Client: The target is a bacterial HicB-like antitoxin of toxin-antitoxin system domain-containing protein.

Target sequence: MRYKISLQPSDEGVAASVLGLPGCHSQGANEEEAMANIQDAIREYLAVQNELWSERDVREVEVEA

Starting minibinder: SAMMDIQKKAKNLRHTTRSIQKAVAEGRAKSLLGNAKESVEFTAELLEILSGVDEPDKAKKERVRQELEKLKSQFEELVKKIEQ

Consultant: Every structure and change in binding here is a prediction, not a measurement.

Client: With the starting design as the template, how does K11Y in the binder's first helix fare?

Consultant: It ranks lower, so the template stays. The binder's Lys11 lies against Glu44 and Val48 on a target helix, whereas tyrosine keeps only the Val48 contact. The broad, rigid ring may fit that stretch of helix less well.

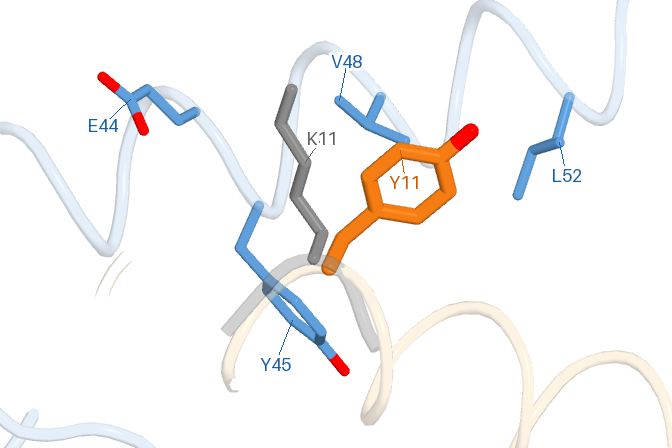
K11Y, with the old side chain in gray, the new one in orange, and target Glu44, Tyr45, Val48 and Leu52 in blue. Throughout, dashed lines are the polar contacts of just the one model drawn; some don't hold up in repeat predictions, and the text doesn't count them.

Client: What about S19N, further along that helix?

Consultant: That candidate comes out far behind in the prediction. The binder's Ser19 sits against target Ser26 and hydrogen-bonds to it and to Gln27, including the Gln27 backbone. With asparagine, the binder cannot be placed reliably. A small hydroxyl probably suits this close approach to the target's strand better than a larger amide.

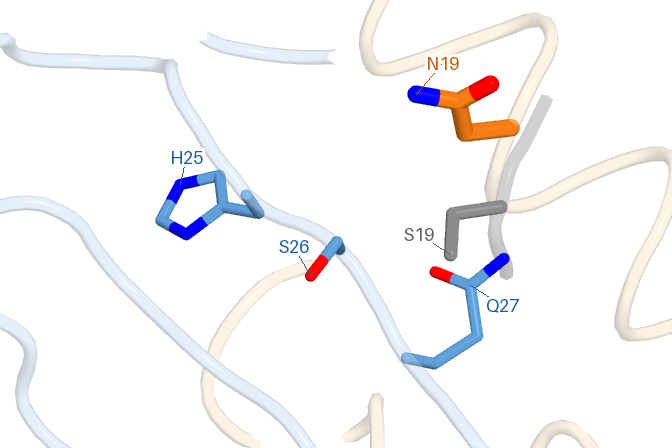
S19N beside target His25, Ser26 and Gln27.

Client: And L32E, in the second helix?

Consultant: It is predicted to weaken binding greatly. The binder's Leu32 rests on target Gln27, and the glutamate version has no dependable binding position. Even a polar residue like glutamine offers carbon atoms to lean on, and putting a charge there may cost too much in lost hydration.

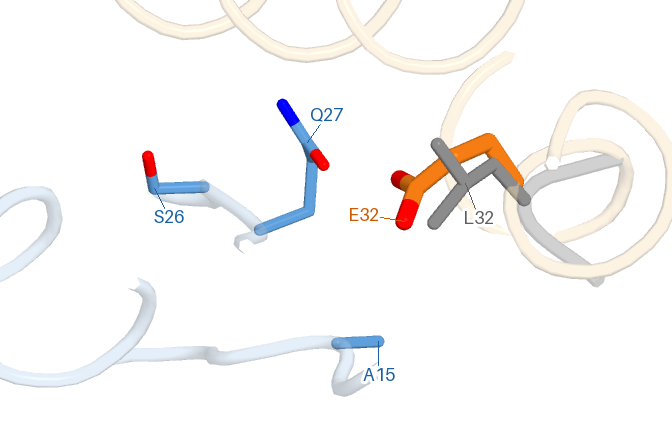
L32E laid onto the template's pose, with target Ala15, Ser26 and Gln27.

Client: How does Q7L, early in the first helix, compare?

Consultant: It ranks far lower. The binder's Gln7 touches target Leu52, so leucine might seem a natural partner, yet no convincing complex emerges. The contacts do not explain this result.

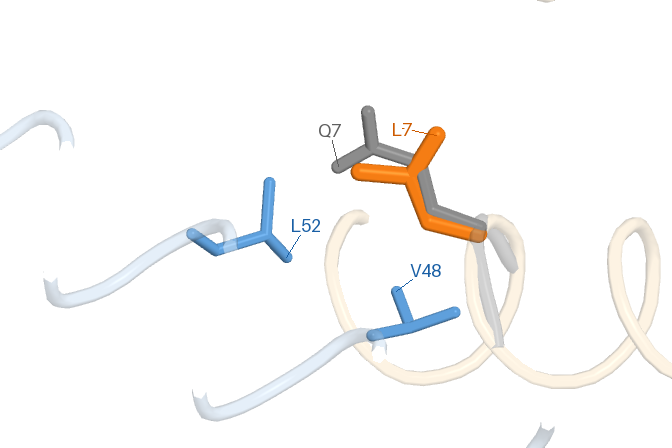
Q7L overlaid on the template's pose, near target Val48 and Leu52.

Client: What does F42E do in the second helix?

Consultant: The prediction puts it far behind. The binder's Phe42 covers Pro22 and Gly23 in a target loop, and with glutamate the binding arrangement becomes uncertain. A proline ring and the exposed backbone of glycine plausibly suit an aromatic face, while offering no countercharge to a carboxylate.

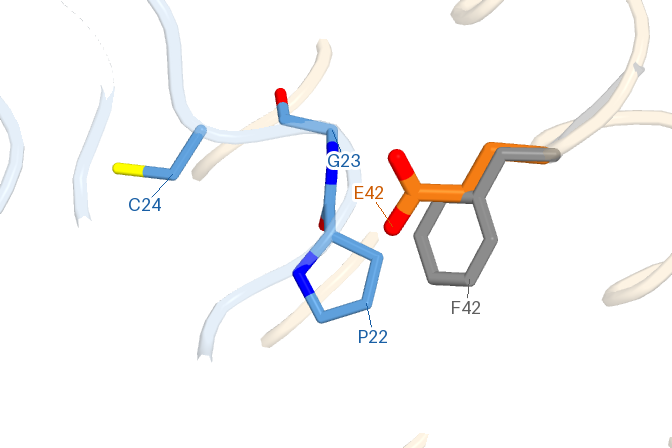
F42E laid onto the template's pose, with target Pro22, Gly23 and Cys24.

Client: Back at binder position 32, what about L32A?

Consultant: This swap ranks far lower. Alanine removes most of the side chain that met target Gln27, and the binder finds no well-defined placement. Since alanine adds no charge, losing leucine's nonpolar bulk seems harmful in itself.

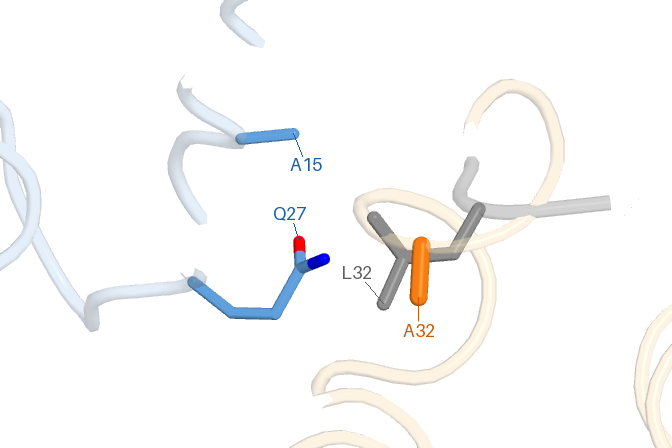
L32A beside target Ala15 and Gln27.

Client: And A23S, late in the first helix?

Consultant: Binding is predicted to weaken sharply. The methyl group of the binder's Ala23 also meets target Gln27. Serine adds only a hydroxyl, but leaves no trustworthy model of the complex. Perhaps that hydroxyl lacks room or a hydrogen-bonding partner.

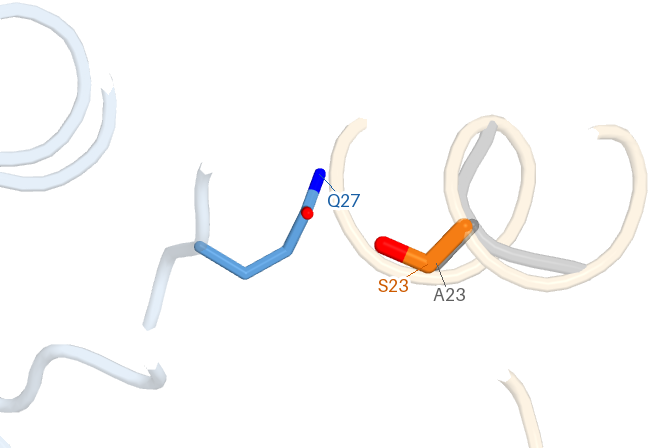
A23S overlaid on the template's pose, next to target Gln27.

Client: Where does E38T, in the second helix, land?

Consultant: Far behind the template in the prediction. The binder's Glu38 hydrogen-bonds to target His25, while the threonine candidate cannot be positioned with confidence. Threonine is shorter and less favorable in a helix, so it is unclear whether the cause is that bond or the binder's own structure.

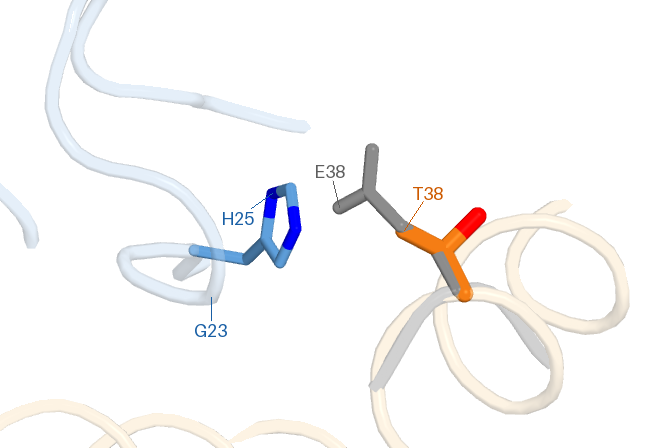
E38T laid onto the template's pose, with target Gly23 and His25.

Client: How about F42I?

Consultant: It ranks far lower, and the starting design remains the template. Isoleucine keeps binder position 42 hydrophobic, but yields no reliable complex. Together with the glutamate result, this suggests that target Pro22 and Gly23 favor phenylalanine's flat shape and reach over hydrophobicity alone.

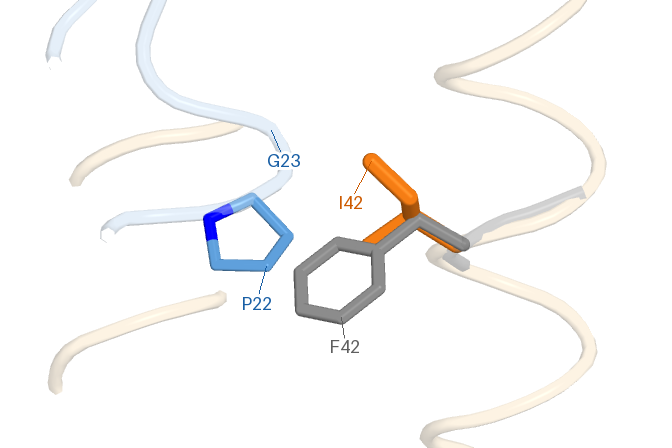
F42I overlaid on the template's pose, near target Pro22 and Gly23.

Client: What happens with N35I, also in the second helix?

Consultant: It comes out far ahead in the prediction and becomes the template. Both asparagine and isoleucine lie against target His25, but isoleucine probably gives the ring a better nonpolar surface, with no amide needing partners.

Elsewhere, the binder's Met4 reaches target Arg56, and its Asn12 gains contact with target Gly23 and a hydrogen bond to the Pro22 backbone. The binder's Lys60 is no longer near the like charge of Arg56, and its Leu13 leaves Gly23. Its Glu38 also loses the bond to His25, so that bond appears dispensable, at least here.

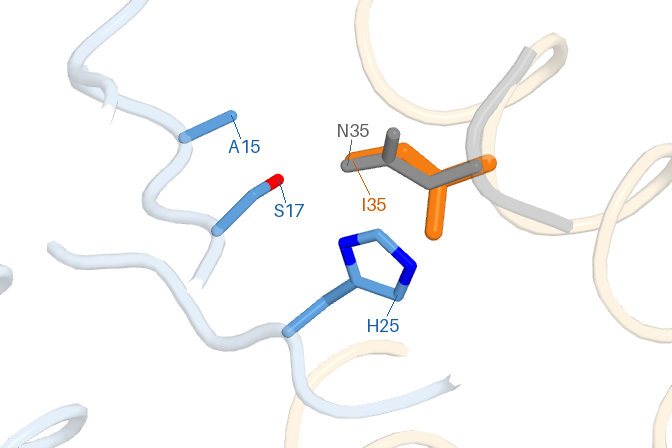
N35I beside target Ala15, Ser17 and His25.

Client: On that template, how does K22Y in the first helix do?

Consultant: It is predicted to weaken binding greatly. The binder's Lys22 forms a salt bridge with target Glu33, and tyrosine leaves the binding position unresolved. Either the missing charge or the added ring could be responsible, and this candidate cannot separate them.

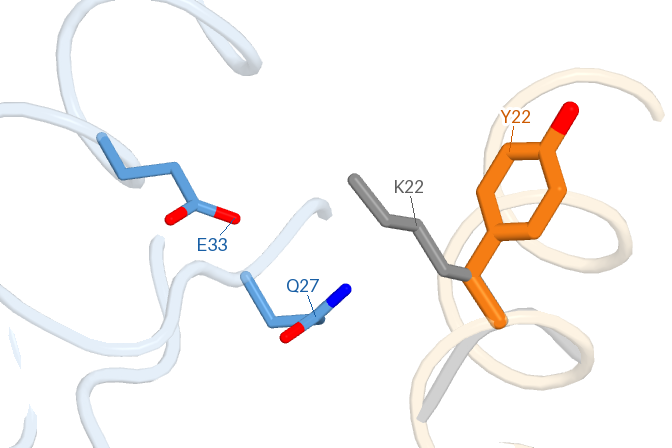
K22Y laid onto the template's pose, with target Gln27 and Glu33.

Client: And S31F, near the beginning of the second helix?

Consultant: That ranks higher and joins N35I in the template. The binder's Ser31 hydrogen-bonds to target Ser10 and Glu12. Phenylalanine gives up those side-chain bonds, keeps the backbone bond to Glu12, and spreads across target Ser10, Glu12, Gly13, Val14, Ala15 and Gln27.

The binder's Arg28 and Ala29 also gain hydrogen bonds to Glu12. Meanwhile, its Asn12 loses hold of target Pro22 and Gly23, and its Ser19 loses a bond to Gln27. The broad coverage of the target's strands and loop probably outweighs these losses.

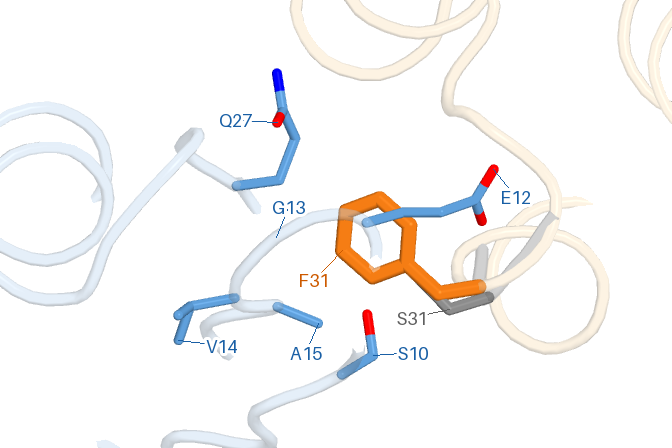
S31F among target Ser10, Glu12, Gly13, Val14, Ala15 and Gln27.

Client: What does F31L do at the same position?

Consultant: It falls far behind in the prediction, so the binder keeps Phe31. Leucine retains the backbone bond to target Glu12 and still meets Gly13, Val14 and Ala15, but no longer lies against Ser10, Glu12 or Gln27. The binder's Ser19 loses its backbone-mediated bonds with Gln27, and its Lys22 loses the salt bridge. Gains at binder Asn12 and Ala23 do not compensate. Leucine seems too small to span this patch.

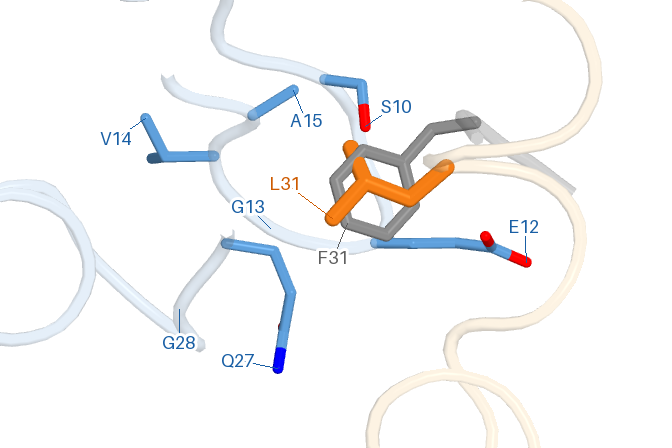
F31L with target Ser10, Glu12, Gly13, Val14, Ala15, Gln27 and Gly28.

Client: Returning to the first helix, what about K11V?

Consultant: This swap is predicted to strengthen binding, making the template N35I+S31F+K11V. Valine touches both target Glu44 and Val48, as lysine does and tyrosine does not. The binder's Lys9 now meets target Pro22, and its Asn12 recovers the Pro22 backbone bond and the Gly23 contact. Position 11 apparently needs no positive charge despite the nearby glutamate, and a compact side chain may let the helix settle better.

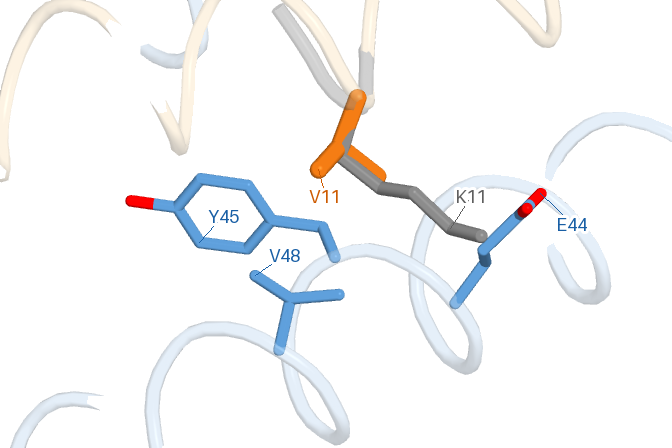
K11V beside target Glu44, Tyr45 and Val48.

Client: How does K22A compare?

Consultant: It ranks about level, and the template is unchanged. Alanine gives up the salt bridge to target Glu33 and only grazes Gln27, while the binder's Met4 loses contact with target Trp53. The bridge therefore seems to add little. That points to the ring as the likelier problem in K22Y, although that swap sits on an earlier template.

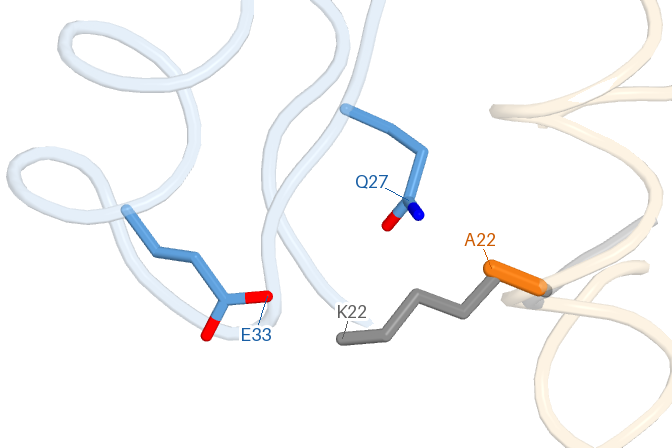
K22A near target Gln27 and Glu33.

Client: And L32Q in the second helix?

Consultant: The candidate ranks far lower. Where leucine rests on target Gln27, glutamine only skims Ala15, Ser26 and Gln27. The binder also loses contact from Met4 to target Trp53 and from Ser19 to target Ser26, along with its Lys8 hydrogen bond to target Gln49. Charged, small and polar replacements all fare badly, suggesting that both size and nonpolar character matter here.

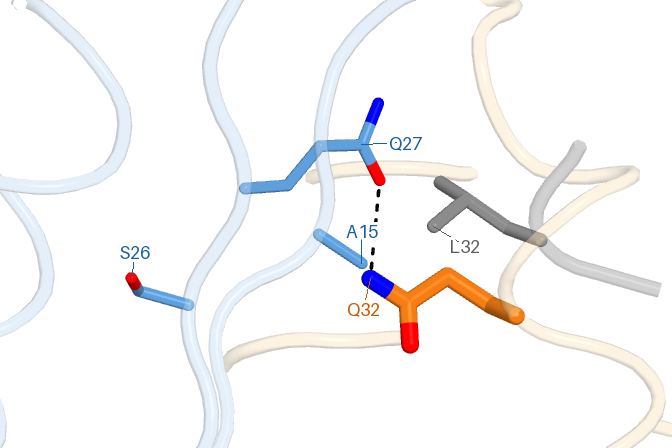
L32Q beside target Ala15, Ser26 and Gln27.

Client: What about K9A in the first helix?

Consultant: Predicted binding is essentially unchanged, and the swap is not carried forward. The binder's Lys9 leans on target Pro22, which alanine hardly reaches, and the contact between binder Met4 and target Trp53 drops out. Neither contact appears to contribute much.

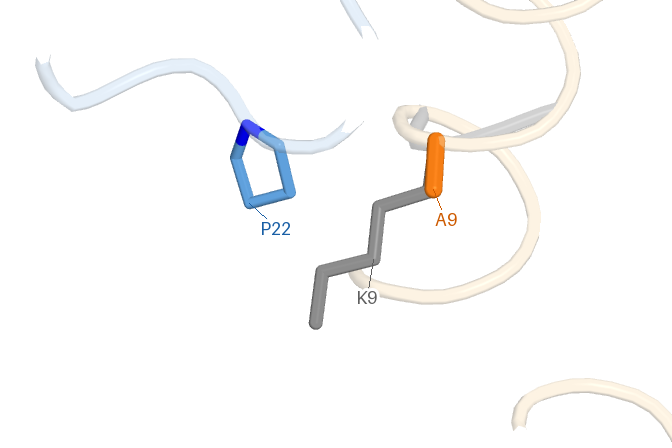
K9A next to target Pro22.

Client: How does F31I fare?

Consultant: It comes out behind in the prediction. Isoleucine meets target Gln8, Ser10 and Ala15, but gives up the ring's contacts with Glu12, Gly13, Val14 and Gln27. Backbone-mediated bonds to Glu12 from binder positions 28, 29 and 31 go too, and the binder's Arg28 replaces its Lys22 as the salt-bridge partner of target Glu33. As with leucine, an aliphatic side chain seems unable to match the ring's coverage.

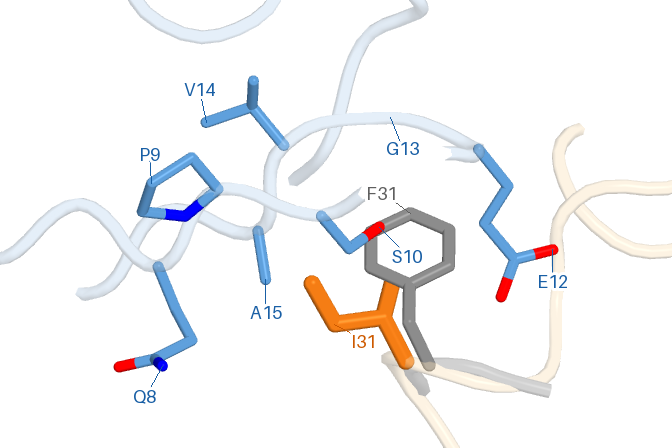
F31I among target Gln8, Pro9, Ser10, Glu12, Gly13, Val14 and Ala15.

Client: Which candidate is best overall?

Consultant: N35I+S31F+K11V, which ranks far higher than the starting design and has a confidently predicted interface.

Its sequence is: SAMMDIQKKAVNLRHTTRSIQKAVAEGRAKFLLGIAKESVEFTAELLEILSGVDEPDKAKKERVRQELEKLKSQFEELVKKIEQ

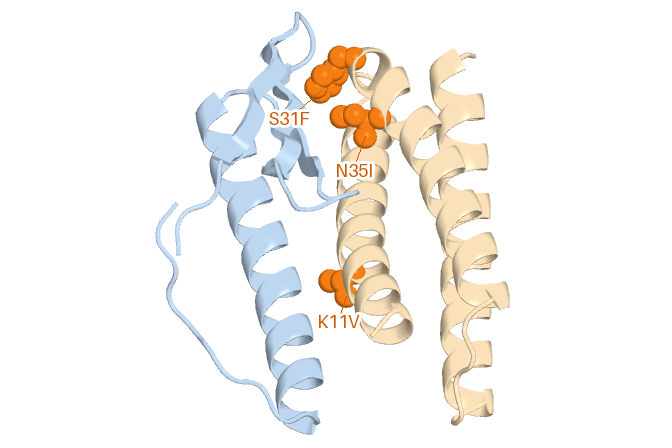
The whole final complex, with the target pale blue, the binder pale orange and the side chains changed by N35I+S31F+K11V as orange spheres.

Client: So what does this target want from a binder?

Consultant: The predictions favor a second helix with well-fitted nonpolar side chains. That means Phe31 across the target's Ser10 to Ala15 region, Leu32 against target Gln27, Ile35 against target His25, and Phe42 over target Pro22 and Gly23.

On the binder's first helix, they favor compact residues: Val11 against target Glu44 and Val48, Ser19 hydrogen-bonding to target Ser26 and Gln27, and Ala23 beside that same Gln27. The binder's Asn12, His15, Thr16 and Arg18 supply further polar contacts in the model, though no swap tests them. Its Gln7 and Glu38 are preferred to the replacements tried, for less clear reasons, while its Lys9 and Lys22 can each become alanine with little predicted effect.

The predictions argue against tyrosine at binder positions 11 and 22, larger polar groups at 19 and 23, a small, polar or charged residue at 32, and giving up the aromatic ring at 31 or 42, even for another hydrophobic side chain.